Designing a nanobody against Mini-ribonuclease 3

The target is Mini-ribonuclease 3, possibly a single domain of it: MKEYANQLSDRFCGADVKMLSPLVLAYLGDACFELYIRSRIVKDNSQLPPDKLHRLTVGFVRASSQSDIVHGIWDDLSEEERAVVKKGRNAKSGTSPKNADITQYRYATGFEALVGYLLLAGSNDRLMEILDMSYNQVGFDMDM

The starting nanobody, numbered sequentially like the target, is: EVQLVESGGGLVQAGGSLRLSCVASGIRIGRRSMAWYRQPPGNERDWVATIQRKFPVEADSVKGRFTVSRDNAKNTLYLQMNSLEPEDTATYYCWDNKEQIWGQGTLVTVSS

In silico complex, binder last:
């Protein structure tokens, strides 16, 4: 993952990453996070057929989970990283969810913008750190 | 030493219910991918259900009838089996993917 991310940054970062729209950053971050999660799910469930692997993956990558991640790791983010999340959260989309989950969708977009930002900025050690923390946040069971 | 110990098997009439338990020691199950498998008499071991974090998946043959869950405080994996059919007769095994270990199994017999 880290070496692959380095090569993507080198090949595709022809402009200042800070000038990219937060929705473009989220577009890339969505794919990056999904690839990371699929890799973790396959490692832990290599014998399962793809439709079951997909169902597990959806649990990790859906908007409610990404929103929970942002809230759970917020204190571990730098001011710069929080600013990227806020820009993604506040970005106006051409289409919006029509359900009561608009807040979750916005935070999920903010999370994906952060992931895309770290990928394209070449901050790959921090990218991996954020991805690992995010994986650990998903589906935290408060059952005592 | 990691151990998985299943219990809750027994004889039940078709249409009945059972709850299987798998108590783990030497590991904490809450973040792991944990699974149930079953081996019908004279057949290969078949996957039944997996839970990772709070996300369950079930084999199509048991979906809607079986529910996998866990209790992290008791370090225990569960399989709730409803609407049991004679074809569900098998020895049921708990599986931890990370350590690649099985429990001893618990026999479930579903009578007509």
């Amino acid at each position: 993952m880290k070496e692959y991310a380095n090569q993507l940054s080198d090949r595709f970062c022809g402009a200042d990453v800070k000038m990219l729209s937060p929705l473009v950053l989220a577009y890339l971050g969505d794919a990056c996070f999904e690839l990371y999660i699929r890799s973790r799910i396959v490692k832990d469930n290599s014998q399962l057929p793809p439709d079951k692997l997909h169902r597990l993956t959806v649990g990790f990558v859906r908007a409610s989970s990404q929103s929970d991640i942002v809230h759970g790791i917020w204190d571990d983010l730098s001011e710069e990283e929080r600013a990227v999340v806020k820009k993604g959260r506040n970005a106006k989309s051409g289409t919006s969810p029509k359900n009561a989950d608009i807040t979750q969708y916005r935070y999920a977009t903010g999370f994906e913008a952060l992931v895309g930002y770290l990928l394209l900025a070449g901050s790959n050690d921090r990218l991996m750190e954020i991805l690992d923390m995010s994986y650990n946040q998903v589906g935290f069971d408060m059952d005592m | 030493e990691v151990q998985l110990v299943e219990s809750g098997g027994g004889l039940v009439q078709a249409g009945g219910s059972l709850r299987l338990s798998c108590v783990a020691s030497g590991i904490r199950i809450g973040r792991r991918s944990m699974a149930w498998y079953r081996q019908p008499p004279g057949n290969e071991r078949d996957w039944v259900a997996t839970i990772q974090r709070k996300f369950p998946v079930e084999a199509d043959s048991v979906k809607g009838r079986f529910t996998v869950s866990r209790d992290n405080a008791k370090n225990t994996l569960y399989l709730q089996m409803n609407s049991l059919e004679p074809e569900d007769t098998a020895t049921y095994y708990c599986w931890d993917n990370k350590e690649q270990i099985w429990g001893q199994g618990t026999l479930v017999t579903v009578s007509s």

All structures and binding effects described here are computed predictions, not experimental measurements.

The first variant is R53->Y/F55->M, both in CDR2. Binder R53 lies against target F60, Y135 and G139 and hydrogen bonds to the backbone of Y135 and V138, while binder F55 rests on target G59, F60 and V138. Against the target, this variant shows a predicted gain in affinity. The pose shifts: Y53 covers target G59, F60 and S65, M55 lies along target R55, L56 and G59, and binder K54 gains a salt bridge to target D68. The pair may share this surface better, though this comparison cannot separate their effects. Both replacements enter the parent sequence, the best design so far.

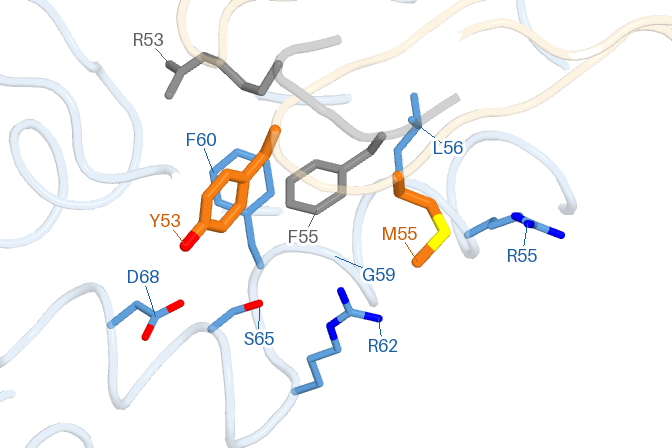
R53->Y/F55->M near target R55, L56, G59, F60 and S65, with old side chains gray, new ones orange and target residues blue. Dashes in these pictures mark polar contacts in a single prediction; the text follows the consensus of the predictions, so the two can differ.

M55->F restores phenylalanine where the methionine touches target R55, L56 and G59. Put simply, the binder is predicted to stick less tightly. The ring settles on target G59 and F60, the pose shifts, and binder Y53 loses target G59 and S65. The two rings probably compete for one patch, which the slimmer methionine leaves to the tyrosine.

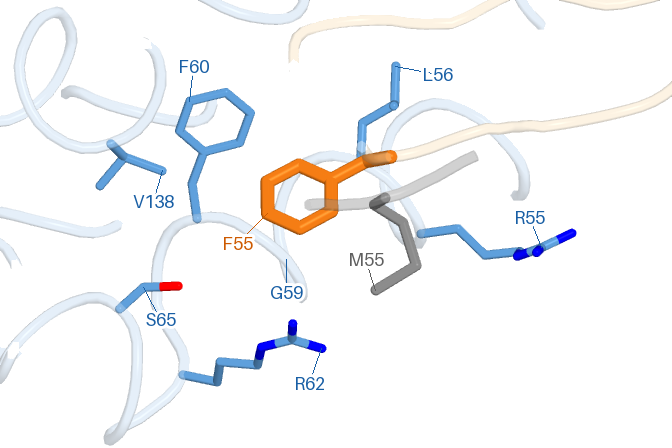
M55->F beside target R55, L56, G59 and F60.

M55->L puts a branched aliphatic side chain in place of the same methionine, beside target R55, L56 and G59. Modelled binding shows a large loss relative to the parent sequence. Leucine touches target L56, G59 and F60 but not R55. Binder Y53 again loses target G59 and S65, though it gains a hydrogen bond to target D68. Hydrophobicity alone seems insufficient, and methionine's flexible, unbranched shape may be what fits. M55 stays.

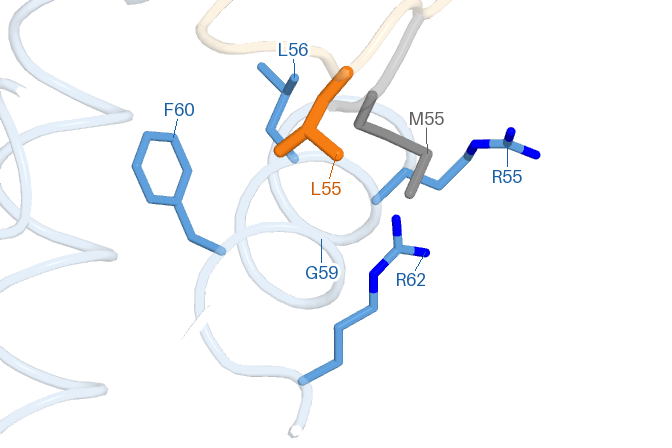
M55->L beside target R55, L56, G59 and F60.

Y53->K/E58->W replaces the tyrosine on target G59, F60 and S65, and a glutamate whose backbone hydrogen bonds to target K52. The computed result is a large loss in affinity. The variant cannot be placed reliably on the target, so its contacts are unknown. A charge against target F60 or the bulk of tryptophan could be responsible, and neither replacement is kept.

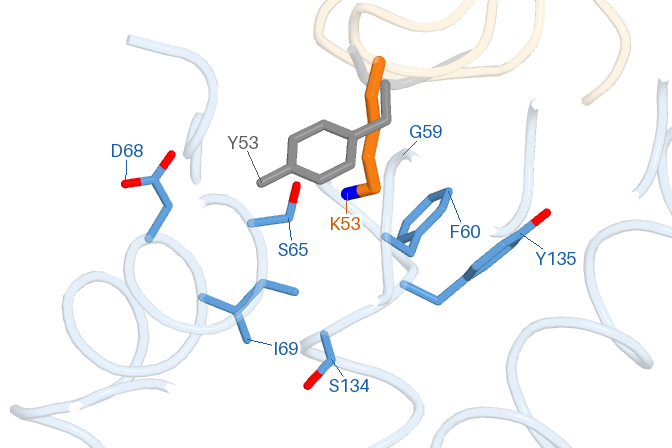
Y53->K laid onto the earlier design's pose, with target G59, F60, S65 and D68.

V57->I enlarges a CDR2 valine that sits against target K52, R55 and L56. This binder is expected to hold the target far less tightly. Isoleucine touches the same residues, so the contacts do not explain the loss. There may simply be too little room for an extra carbon, and valine stays.

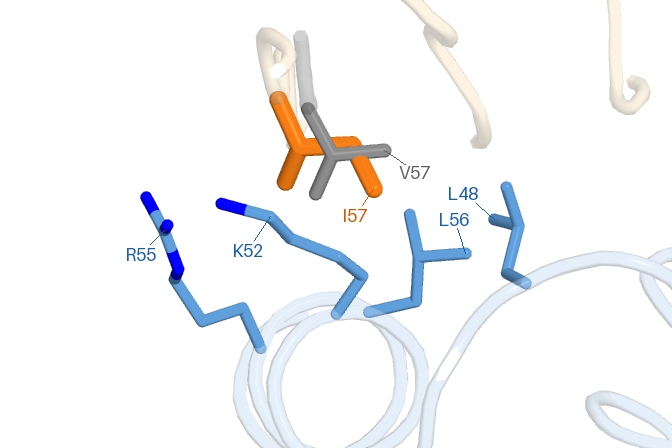
V57->I among target L48, K52, R55 and L56.

P56->S replaces a CDR2 proline whose backbone hydrogen bonds to target R55. For binding to the target, the prediction is a gain over the parent sequence. Serine keeps that bond, while binder K54 gains contact with target R62 and binder R31 loses contact with target Q137. Since serine adds no contact of its own, release from proline's rigid ring may let the loop settle more comfortably. S56 joins Y53 and M55 in the parent sequence.

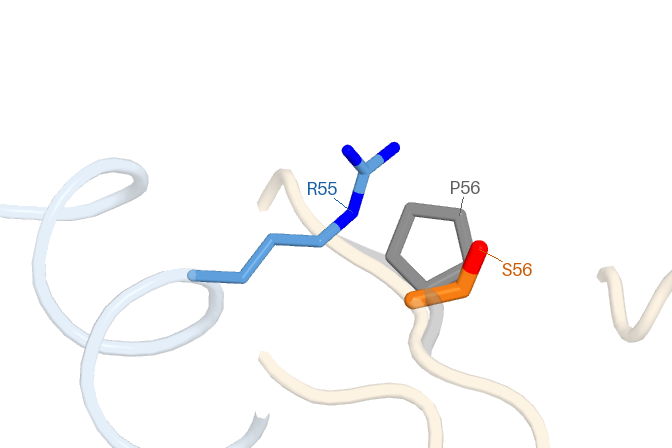
P56->S next to target R55.

Y53->I removes the aromatic ring that now touches target G59, F60, S65 and V138. The variant shows a large predicted loss in affinity. Isoleucine keeps all of these but S65, and binder K54 loses both its contact with target R62 and its salt bridge to target D68. A shorter, branched side chain apparently cannot span the patch and support its neighbor as tyrosine does, so Y53 stays.

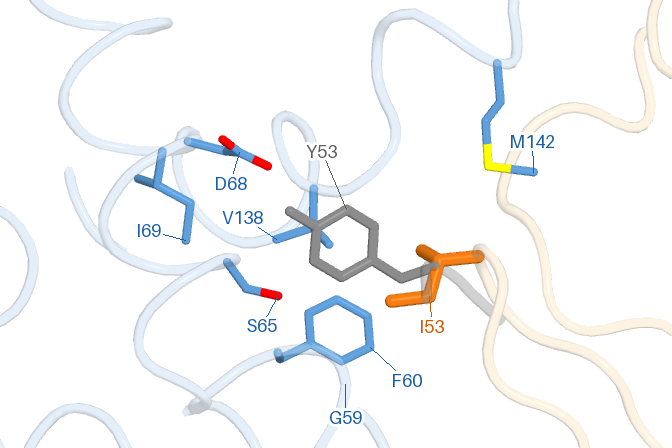
Y53->I with target G59, F60, S65, D68 and V138.

G30->Y/V57->D changes a CDR1 glycine with no lasting target contact, and the valine against target K52, R55 and L56. In short, the binder is predicted to stick far less tightly, and no dependable bound arrangement emerges. Aspartate might seem suited to the nearby positive charges, but lysine and arginine also have long nonpolar stems, and burying a carboxylate beside these and target L56 could be costly. Losing the flexible glycine may also matter. Neither replacement is kept.

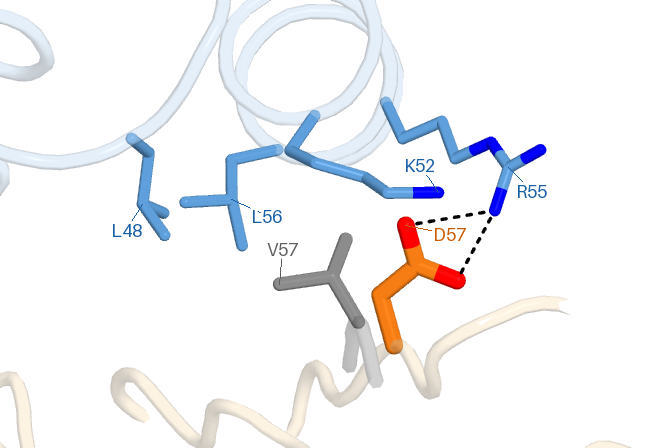
V57->D with target L48, K52, R55 and L56.

Y53->V/N97->H alters the tyrosine on target G59, F60, S65 and V138, and a CDR3 asparagine that touches and hydrogen bonds to target D44. Computed binding falls far below that of the parent sequence. Valine reaches only target F60 and V138. Histidine still touches target D44, but its hydrogen bond goes to the backbone of target K43. Either the reduced coverage or the redirected bond could account for the loss, and both replacements are dropped.

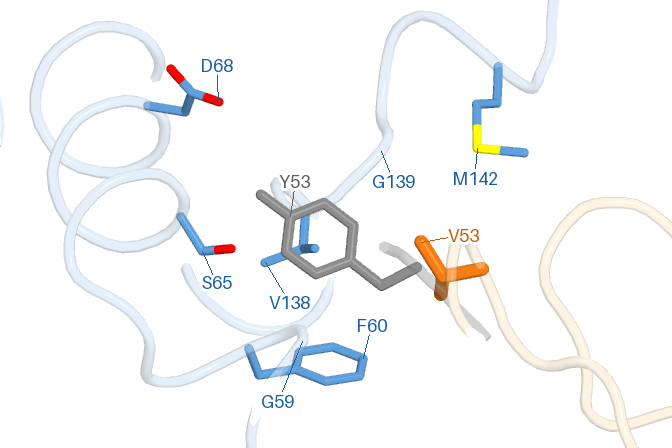
Y53->V with target G59, F60, S65 and V138.

S33->T adds a methyl group to a CDR1 serine that hydrogen bonds to target N45. The prediction for this variant is a loss in affinity. Threonine only grazes target D44 and N45, the hydrogen bond is gone, and binder K54 leaves target R62. The methyl probably keeps the hydroxyl from pointing toward its partner, so serine remains.

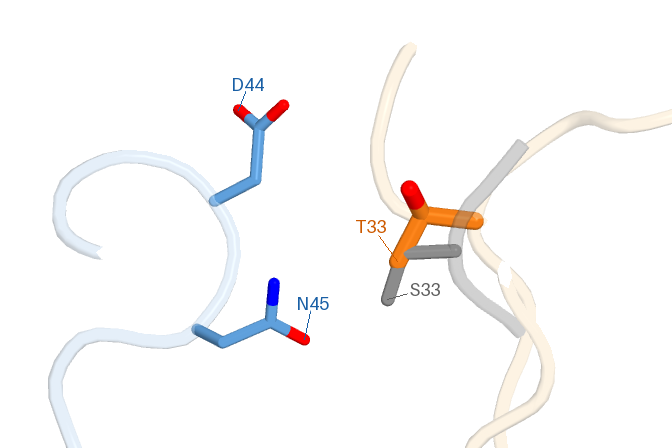
S33->T beside target D44 and N45.

Q52->F/Y53->M changes adjacent CDR2 residues. The glutamine hydrogen bonds to target N45 and Y135 and leans on F60, while the tyrosine covers target G59, F60, S65 and V138. This binder is expected to grip far less tightly. In a shifted pose, F52 touches target I41, D44, F60 and Y135, M53 lies on target F60, Y135, V138 and G139, and binder K54 loses its salt bridge. The new nonpolar contacts apparently do not repay the lost polar ones, although the blame cannot be assigned to either replacement. The parent sequence stands.

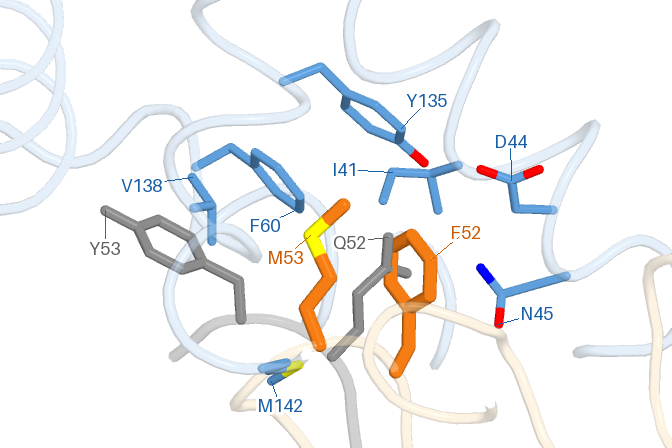
Q52->F/Y53->M with target I41, D44, N45, F60, Y135 and V138.

R31->N shortens a CDR1 arginine that only brushes target V138, G139, D141 and M142. Predicted binding is about level with the parent sequence, which is retained. Asparagine lightly touches target F140, binder R32 gains a salt bridge to target D143, and binder K54 loses target R62. This suggests that neither the arginine at binder position 31 nor the contact with target R62 is essential, although the new salt bridge could mask a cost.

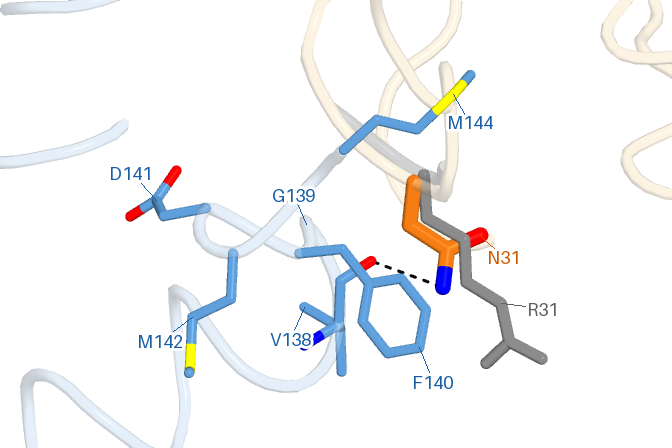
R31->N near target V138, G139, F140, D141 and M142.

Y53->R returns the starting arginine in place of the tyrosine on target G59, F60, S65 and V138. The modelled outcome is a large loss in affinity. Arginine touches target F60 and Y135 and again hydrogen bonds to the backbone of Y135 and V138, but it leaves G59 and S65, and binder K54 loses its salt bridge to target D68. This reversal isolates the value of tyrosine, which stays. Its spread toward target S65 seems worth more than arginine's hydrogen bonds.

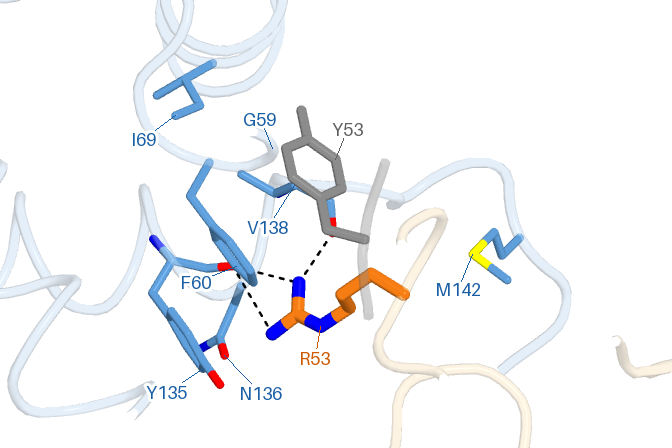
Y53->R with target G59, F60, Y135 and V138.

Y53->F/M55->Y takes the hydroxyl off the tyrosine on target G59, F60, S65 and V138, and replaces the methionine along target R55, L56 and G59. Put plainly, the binder is predicted to stick far less tightly. Y55 now occupies target G59 and F60, hydrogen bonding to the G59 backbone and to S65, while F53 touches only target M142. A ring at binder position 55 again seems to compete with its neighbor at 53, so the loss cannot be pinned on the missing hydroxyl. Neither replacement is carried forward.

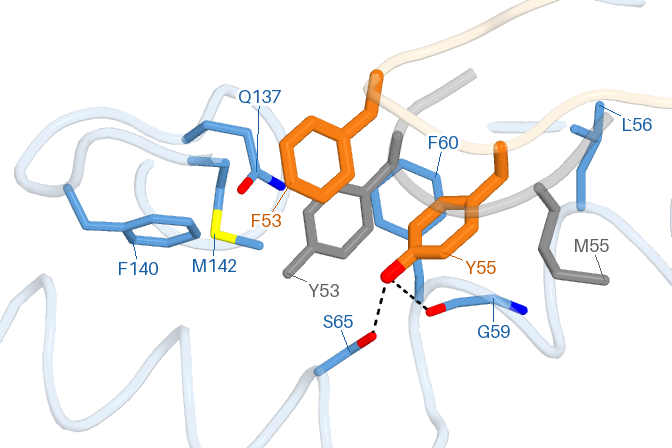
Y53->F/M55->Y with target L56, G59, F60, S65 and M142.

Q52->N/S56->A shortens the glutamine that bonds to target N45 and Y135 and touches F60, and trims the serine whose backbone bonds to target R55. Binding is computed to suffer a large loss relative to the parent sequence, and the variant has no trustworthy placement on the target. Alanine can make the same backbone bond, so asparagine's shorter reach is a plausible cause, but neither change is tested alone. Both are discarded.

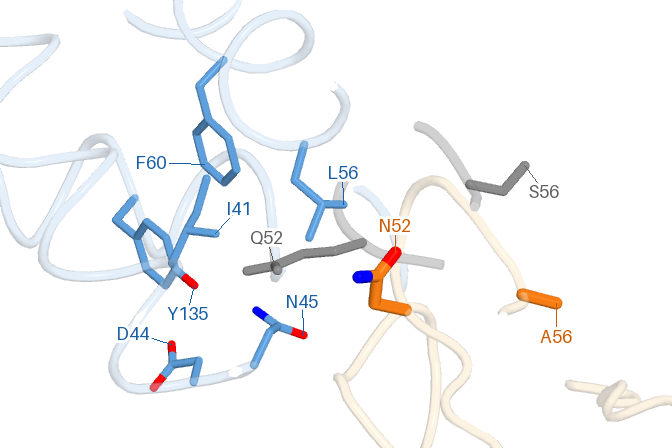
Q52->N/S56->A with target D44, N45, L56, F60 and Y135.

R31->G/Q52->H removes the arginine that skims target V138, G139, D141 and M142, and replaces the glutamine linking target N45 and Y135. This variant has a large predicted loss in affinity. Glycine makes no lasting contact. Histidine touches target I41, D44, L56 and F60 and keeps the hydrogen bond to Y135, but not the one to N45. The pose shifts, and binder Y37 loses its hydrogen bond to target Q47. Since binder position 31 tolerates asparagine, histidine is the likelier cause, though glycine could also loosen CDR1. The parent sequence is unchanged.

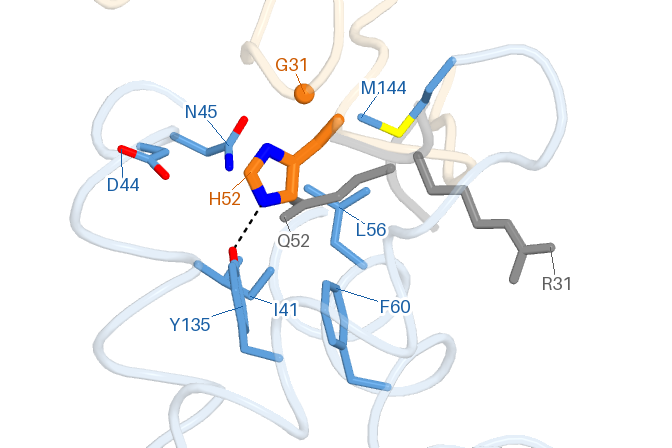
R31->G/Q52->H with target I41, D44, N45, L56, F60 and Y135.

The best design overall carries R53->Y/F55->M/P56->S and is predicted to bind far better than the starting nanobody: EVQLVESGGGLVQAGGSLRLSCVASGIRIGRRSMAWYRQPPGNERDWVATIQYKMSVEADSVKGRFTVSRDNAKNTLYLQMNSLEPEDTATYYCWDNKEQIWGQGTLVTVSS

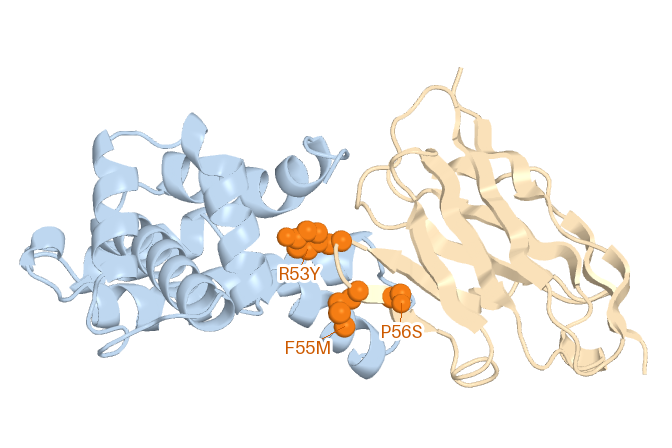
The whole final complex, with the target pale blue, the binder pale orange and the side chains that differ from the start as orange spheres.

The predictions favor a binder whose CDR2 fits closely along the target helix bearing K52, R55, L56, G59 and F60. They favor tyrosine at binder position 53, spanning target G59, F60, S65 and V138, with a flexible methionine at 55 that leaves it room. Serine is preferred to proline at binder position 56, and a compact valine at 57. Polar contacts surround this core: binder Q52 links target N45 and Y135, binder S33 bonds to target N45, binder K54 pairs with target D68, and binder N97 bonds to target D44. In the framework, Y37 meets target Q47, and W47 and D60 meet target K52, though these positions are untested.

The predictions disfavor isoleucine or arginine at binder position 53, a ring or leucine at 55, and even one extra carbon at 33 or 57. Every variant that replaces Q52 also fares poorly, although always alongside a second change. On this surface, side chains of the right length and shape appear to matter more than added bulk or hydrophobicity.